A histidine stands on a helix of the sugar ABC transporter substrate-binding protein from Amycolatopsis, with a methionine and an aspartate close by. This largely helical surface is the target site for a nanobody of 116 residues.

Target sequence: MLQAQGPTFLPLTADAAARIGASTVLSRAAEADETANACWTSLLAGCSSAARWGLDTRLRRLSEATSVYVGTRWWFSEGSAHRRRVANAQTCIEEAVTEGDGQEFAKAFMGYDHAMACAVVAAGQGHDRHRRS

Starting nanobody: QVQLVESGGGLVRTGGSLRLSCAASGSTSKIYSMKWYRQAPGLQREWIATILEGGLRIYASSVEGRFTGSRENEETVYLYLNNLEPEDTAVYYCEVRPFGERQTYWGQGTQVTVSS

Co-folded model of the target and the binder:
Amino acid sequence: MLQAQGPTFLPLTADAAARIGASTVLSRAAEADETANACWTSLLAGCSSAARWGLDTRLRRLSEATSVYVGTRWWFSEGSAHRRRVANAQTCIEEAVTEGDGQEFAKAFMGYDHAMACAVVAAGQGHDRHRRS
Amino acid sequence: QVQLVESGGGLVRTGGSLRLSCAASGSTSKIYSMKWYRQAPGLQREWIATILEGGLRIYASSVEGRFTGSRENEETVYLYLNNLEPEDTAVYYCEVRPFGERQTYWGQGTQVTVSS
Repeated sequence: MLQAQGPTFLPLTADAAARIGASTVLSRAAEADETANACWTSLLAGCSSAARWGLDTRLRRLSEATSVYVGTRWWFSEGSAHRRRVANAQTCIEEAVTEGDGQEFAKAFMGYDHAMACAVVAAGQGHDRHRRS
Repeated sequence: QVQLVESGGGLVRTGGSLRLSCAASGSTSKIYSMKWYRQAPGLQREWIATILEGGLRIYASSVEGRFTGSRENEETVYLYLNNLEPEDTAVYYCEVRPFGERQTYWGQGTQVTVSS
């Protein structure tokens, strides 16, 4: 049986977090994904609902969990390019919500998901190899 | 609506190398993720790699250090199989999730056979 289903808006982040054992990141990604789906549905229906659904809070919690997982020193040094890409993508999401643009919302989330997944993977590959040996 | 073509499989001897490719076409959406799986006779499909941008990859422990994935562009991913062993004999599949879709798509697979 092939089970490749995952969250709609954060599938790469959720999958990467699951495979490397970043359980808090995974939990926060699932919460943000659920909220993103609700927000997107409202945007497609012509309603602005991001504030009603608390998307900014869910994304903040995901970023916080990620910062803890990757390590604060790494996040602000070796991983700072990743941190900035995530922050920029979040701004694009916020702009799409403000404009009521569901297509741009989905596009911006793709960029966010890629940036977040890459950050989580990069920290694991460069920083904690001793656990595997 | 997404069509996947895996290729590059074949018969090689133990210690040999192959390059598999997975090309997605026919979609109007960007390809969001590509993964590799394999299935040996009588076994369940086994996830072996997830390929991300920027050269970032996740591998199953069974292939780490021997297999290397790379992404050519949004529609094409390679998997380099090195130091192959008979246990690597399987049909290799890529899995693609297009942007904004709930479902994933699979190709028909490419056979890799490693002989002694």

Residues are numbered sequentially along each chain, not by an antibody scheme. All structures and changes in binding described here are computed, and none is measured.

At the start, the nanobody's Tyr32 in CDR1 lies against the target's Leu12, Met110 and that histidine, His114, and forms a hydrogen bond with Asp113. The binder's Lys35 pairs with target Asp15, and framework Trp47 rests on target Arg19. From CDR2, Leu52, Leu56 and Ile58 cover a nonpolar stretch that includes the target's Ala117, Cys118 and Val121, while Phe99 in CDR3 meets target Lys107 and Met110. Each step edits the best design so far and is compared with it.

## Step 1: Positions 32 and 97

Changing tyrosine 32 to aspartate in CDR1 and arginine 97 to tyrosine in CDR3 makes the modelled interface deteriorate sharply. No reliable pose emerges. An aspartate cannot replace Tyr32's ring and may repel the target's Asp113, but Arg97, which rested on target Pro11, changes too, so the blame cannot be assigned. Both edits are dropped.

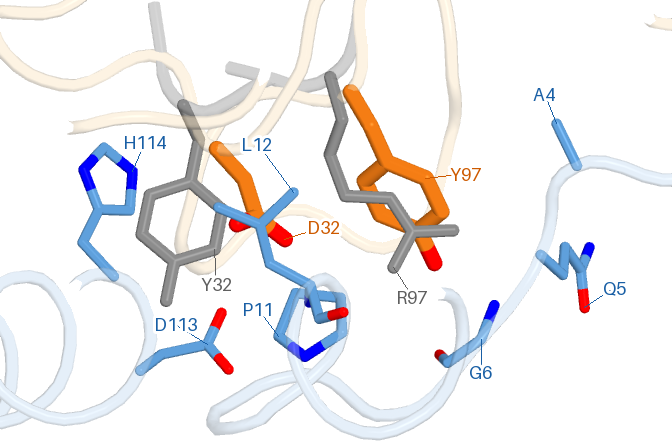
Tyrosine 32 to aspartate and arginine 97 to tyrosine, overlaid on the earlier pose near target Pro11, Leu12, Asp113 and His114, with old side chains gray, new ones orange and target residues blue. Throughout, dashed lines are the polar contacts of just the one model drawn; the text goes by what most predictions agree on, which may be fewer bonds.

## Step 2: Position 95

With glutamate 95 to valine, at the base of CDR3, the modelled interface deteriorates greatly. Glu95 has no consistent contact with the target, yet the variant cannot be placed with confidence. Contacts do not explain this; the glutamate may support the nanobody's own structure, and it stays.

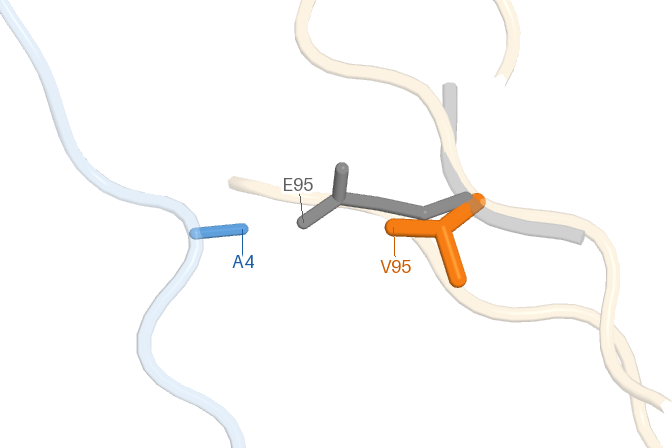
Glutamate 95 to valine, overlaid on the earlier pose, with target Ala4.

## Step 3: Positions 53 and 104

Glutamate 53 to glutamine in CDR2 comes with threonine 104 to phenylalanine in CDR3, and the modelled interface deteriorates. Glu53 lay against the target's His114 and formed a salt bridge with Arg85, which neutral glutamine cannot make. Thr104 had no stable partner. The new pose is too uncertain to interpret, and the starting design remains the best so far.

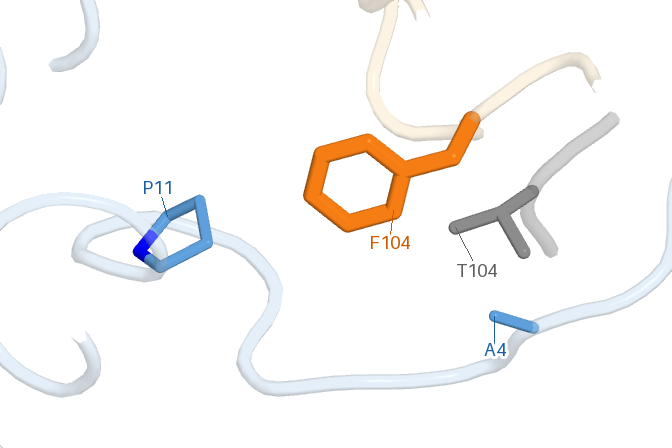
Threonine 104 to phenylalanine, with target Ala4 and Pro11.

## Step 4: Position 58

The single CDR2 edit isoleucine 58 to methionine improves the modelled interface. Ile58 sat against the target's Ala16 and Val121; methionine keeps both and also reaches Arg19. Its longer, unbranched side chain probably follows this surface more easily, and the nonpolar stem of an arginine is a reasonable packing partner. Met58 is carried forward.

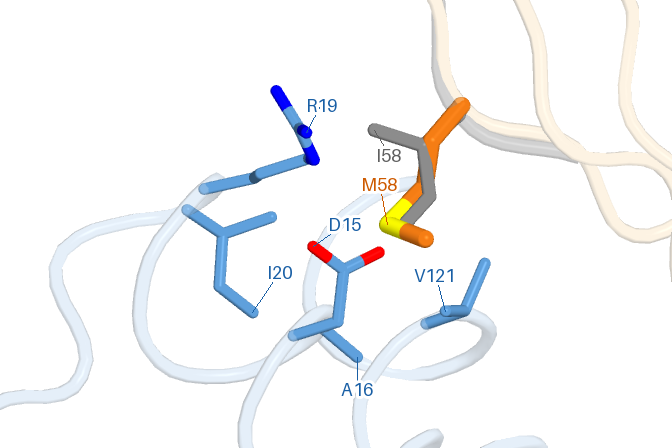
Isoleucine 58 to methionine, among target Asp15, Ala16, Arg19, Ile20 and Val121.

## Step 5: Positions 54 and 102

After glycine 54 to leucine in CDR2 and arginine 102 to phenylalanine in CDR3, the modelled interface is about unchanged. Leu54 only grazes the target's His82 and Arg85, where glycine had no steady partner. Arg102 merely brushed target Thr8, whereas Phe102 settles against Thr8, Phe9, Trp40, Ala106 and Met110. Meanwhile the binder's Phe99 trades target His114 for Lys107. The added contacts bring no net gain, and neither edit is kept.

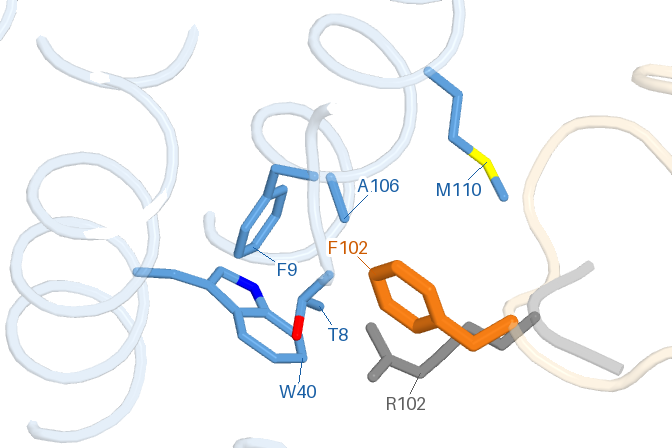
Arginine 102 to phenylalanine, with target Thr8, Phe9, Trp40, Ala106 and Met110.

## Step 6: Position 33

Serine 33 to isoleucine, in CDR1, causes a steep deterioration of the modelled interface. Ser33 lay against the target's Leu12, seemingly a natural partner for isoleucine, but the variant has no dependable pose. The branched side chain may be hard to accommodate among its present neighbours, though the contacts cannot establish that. The edit is set aside.

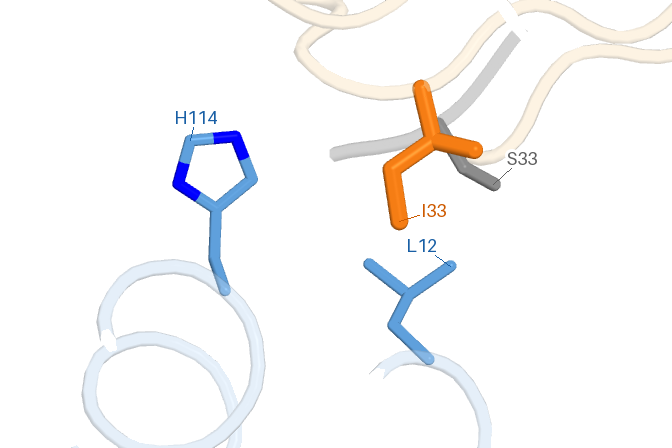
Serine 33 to isoleucine, overlaid on the earlier pose, with target Leu12 and His114.

## Step 7: Positions 53 and 102

The modelled interface deteriorates when glutamate 53 to serine is paired with arginine 102 to phenylalanine. Phe102 again reaches the target's Thr8, Phe9, Trp40 and Ala106, and the binder's Phe99 again leaves His114 for Lys107. Ser53 makes a backbone hydrogen bond to His114 in place of glutamate's packing. Thinner cover over that histidine is a possible cause, and the pair is discarded.

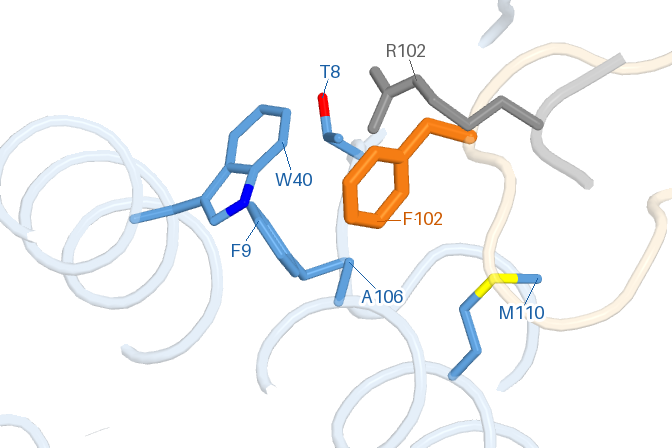
Arginine 102 to phenylalanine, beside target Thr8, Phe9, Trp40, Ala106 and Met110.

## Step 8: Position 99

Phenylalanine 99 to tyrosine adds just a hydroxyl to CDR3, and the modelled interface deteriorates severely. In the best design so far, Phe99 rests on the target's Met110 and His114. The tyrosine variant gives no trustworthy pose. Perhaps the hydroxyl lacks room or a partner in this arrangement of the loop, so Phe99 remains.

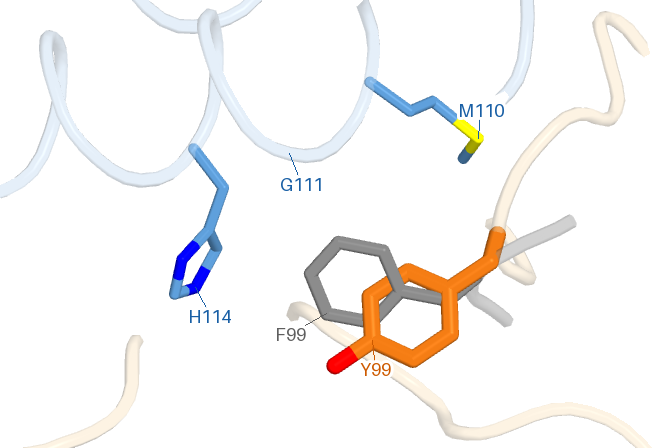
Phenylalanine 99 to tyrosine, overlaid on the earlier pose, with target Met110, Gly111 and His114.

## Step 9: Position 31

A large deterioration of the modelled interface follows isoleucine 31 to aspartate in CDR1. Ile31 makes only glancing contact with the target's His114, too little to explain why the pose becomes uncertain. Replacing a nonpolar side chain with a charged one might unsettle the loop that presents Tyr32. Isoleucine is retained.

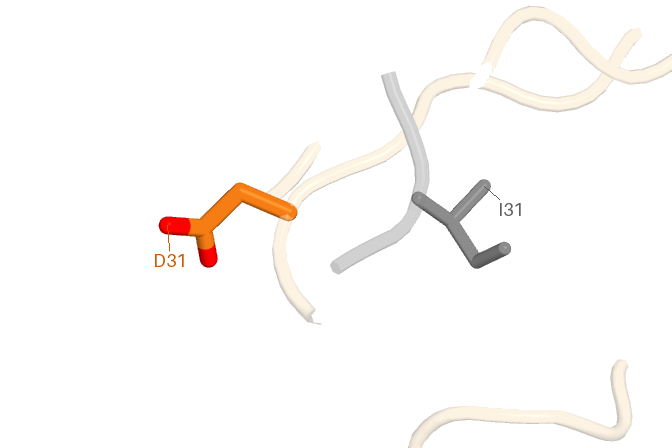
Isoleucine 31 to aspartate, with no target residue near enough to be drawn.

## Step 10: Positions 32 and 52

Tyrosine 32 to tryptophan and leucine 52 to phenylalanine together make the modelled interface deteriorate heavily. Trp32 keeps the target's Leu12 and Met110 but loses His114 and Asp113, hydrogen bond included. Phe52 meets only Val121, giving up Leu12, Ala117 and Cys118. The pose shifts, and the binder's Ser33, Glu53 and Leu56 also lose contacts. The centre of the site seems too closely fitted for this pair of larger rings, and both are rejected.

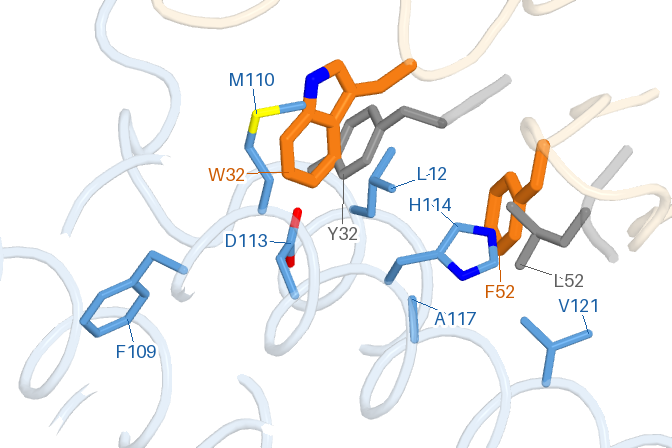
Tyrosine 32 to tryptophan and leucine 52 to phenylalanine, with target Leu12, Met110, Asp113, His114, Ala117 and Val121.

## Step 11: Positions 57 and 102

Combining arginine 57 to asparagine in CDR2 with arginine 102 to phenylalanine improves the modelled interface. Asn57 gives up a backbone hydrogen bond to the target's Gln125 and only skims Val121 and Gln125, while the binder's Arg97 loses a contact with Met110. Phe102 nestles against target Phe9, Trp40, Ala106 and Met110, an aromatic and nonpolar patch that suits a ring better than a charge. That packing plausibly helps, but it gave no net gain in steps 5 and 7, so the credit belongs to the pair. Both edits are carried forward.

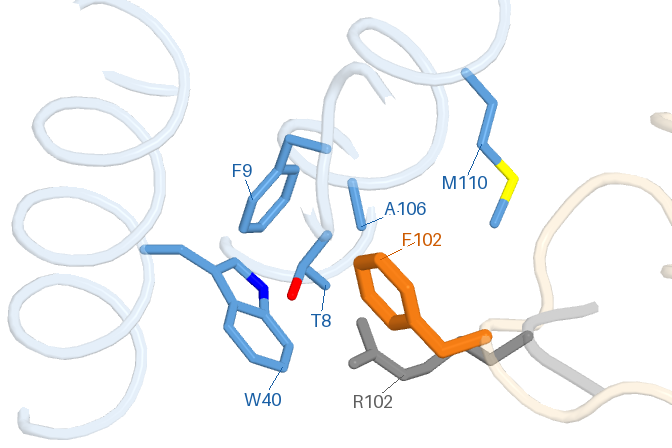
Arginine 102 to phenylalanine, against target Thr8, Phe9, Trp40, Ala106 and Met110.

## Step 12: Positions 56 and 102

With leucine 56 to proline in CDR2 and phenylalanine 102 to tryptophan, the modelled interface deteriorates markedly. Pro56 keeps the target's Val121 and Ala122 but no longer reaches Cys118. Trp102 picks up Thr8 and loses Trp40 and Met110, suggesting that the larger ring sits less deeply. The binder's Glu53 swaps packing on His114 for a backbone hydrogen bond, and Asn57 gains one to Gln125, but these apparently cannot compensate. Leu56 and Phe102 stay.

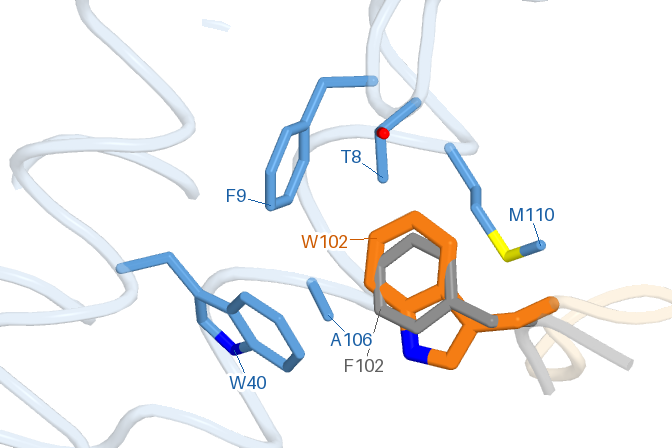
Phenylalanine 102 to tryptophan, with target Thr8, Phe9, Trp40, Ala106 and Met110.

## Step 13: Positions 33 and 99

Serine 33 to isoleucine, this time with phenylalanine 99 to methionine, improves the modelled interface. Ile33 keeps the contact with the target's Leu12, offering it more nonpolar surface. Where Phe99 touched only Met110, flexible Met99 lies along Lys107, Met110 and Gly111. Ile33 fared badly in step 6, so its effect evidently depends on context: Met99 may make room for it, or the edits from step 11 may matter. Both new residues join the best design so far.

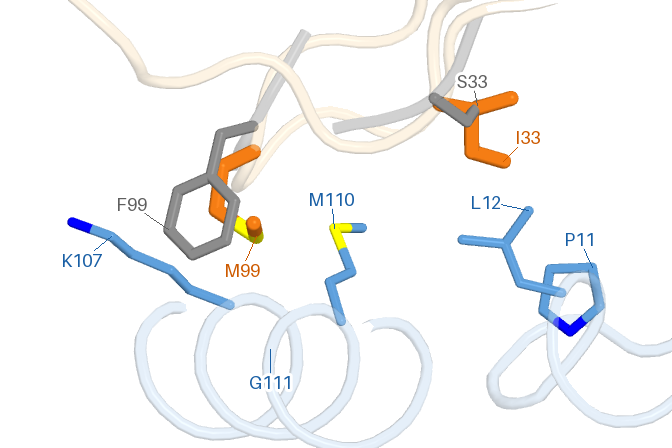
Phenylalanine 99 to methionine and serine 33 to isoleucine, with target Pro11, Leu12, Lys107, Met110 and Gly111.

## Step 14: Positions 33 and 53

The edits isoleucine 33 to tryptophan and glutamate 53 to proline leave the modelled interface much deteriorated. Trp33 still meets the target's Leu12, and Pro53 still meets His114. The losses appear nearby, as the binder's Leu52 leaves Ala117 and Leu56 leaves Val121. Either tryptophan's bulk or proline's rigid backbone could be displacing CDR2, and neither is adopted.

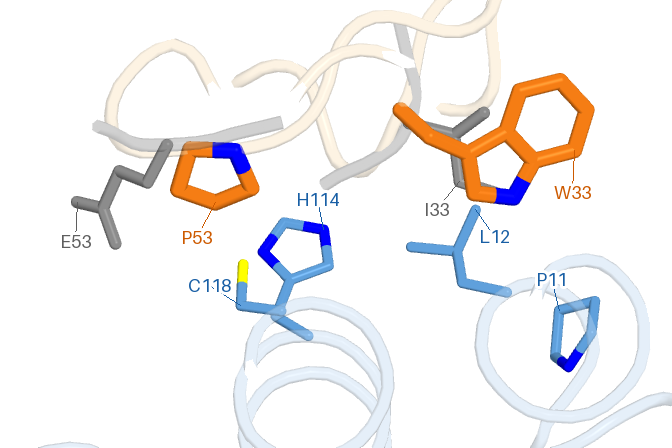
Glutamate 53 to proline and isoleucine 33 to tryptophan, with target Pro11, Leu12, His114 and Cys118.

## Step 15: Positions 52 and 101

Leucine 52 to tryptophan, alongside glutamate 101 to valine in CDR3, makes the modelled interface deteriorate substantially. Trp52 keeps the target's Leu12, Ala117 and Cys118 and adds His114, while position 101 grazes Met110 as before. However, the pose moves. The binder's Ile33 gains Pro11 and its Glu64 forms a salt bridge with Arg19, but Tyr32 loses packing with Asp113, Trp47 with Arg19 and Glu53 with His114. As in step 10, a ring at 52 may push the nanobody out of position. The edits are dropped.

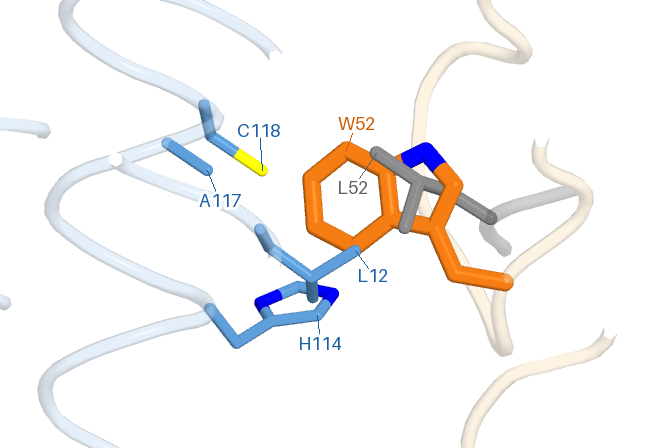
Leucine 52 to tryptophan, with the old binder overlaid on the new pose near target Leu12, His114, Ala117 and Cys118.

## Step 16: Positions 54 and 99

Under glycine 54 to leucine and methionine 99 to tyrosine, the modelled interface holds roughly steady. Leu54 again brushes the target's His82 and Arg85. Tyr99 keeps Met110 but lacks methionine's contacts with Lys107 and Gly111. Tyrosine is tolerated here, unlike in step 8, which suggests that position 99 also depends on its surroundings. Neither edit is kept.

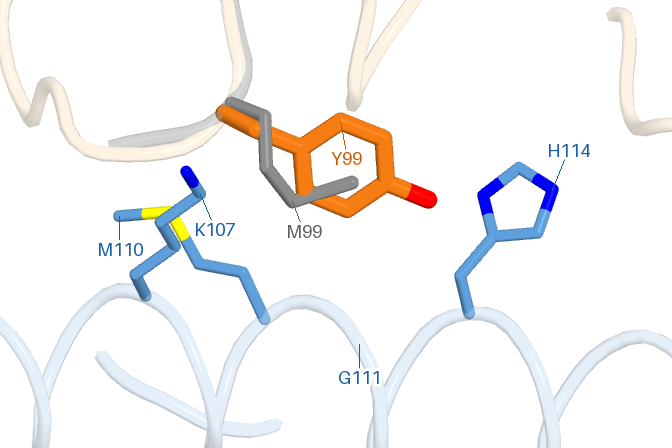
Methionine 99 to tyrosine, with target Lys107, Met110, Gly111 and His114.

## The resulting design

The best design overall comes from step 13 and carries Ile33, Asn57, Met58, Met99 and Phe102. Its modelled interface is greatly improved over the start and is predicted with confidence.

Final nanobody: QVQLVESGGGLVRTGGSLRLSCAASGSTSKIYIMKWYRQAPGLQREWIATILEGGLNMYASSVEGRFTGSRENEETVYLYLNNLEPEDTAVYYCEVRPMGEFQTYWGQGTQVTVSS

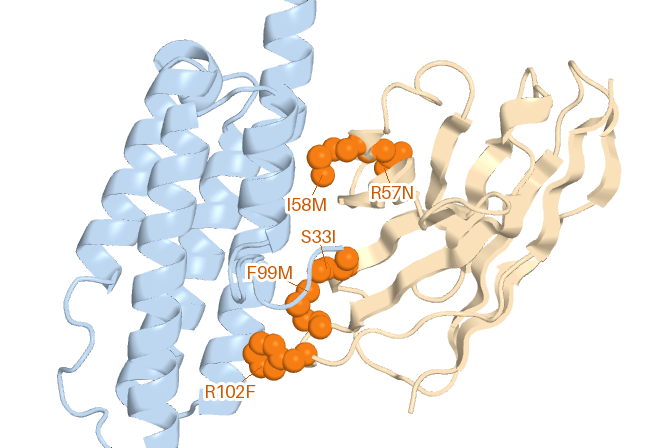
The whole final complex, with the target pale blue, the binder pale orange and the side chains that differ from the start as orange spheres.

## What the target wants

At the centre, the predictions favor a tyrosine at binder position 32, covering the target's Leu12, Met110 and His114 and hydrogen bonding to Asp113. Around it, the binder's Lys35 pairs with Asp15, Trp47 rests on Arg19 and Glu53 lies against His114.

Elsewhere they favor nonpolar side chains of moderate size: leucines at 52 and 56 along the target helix from Ala117 to Ala122, and methionine at 58 over Ala16 and Val121. Phenylalanine at 102 fills the patch by target Phe9 and Trp40, with its gain seen alongside Asn57. Isoleucine at 33 and methionine at 99 are likewise supported as a pair.

The predictions argue against losing the binder's Ile31 or Glu95, however little they touch the target. Variants with tryptophan at 32, 33 or 102, a ring at 52, or proline at 53 or 56 also fare poorly, though each carries a second edit. Extra contacts alone are a weak guide on this surface, where the favored designs add packing while leaving the central pose intact.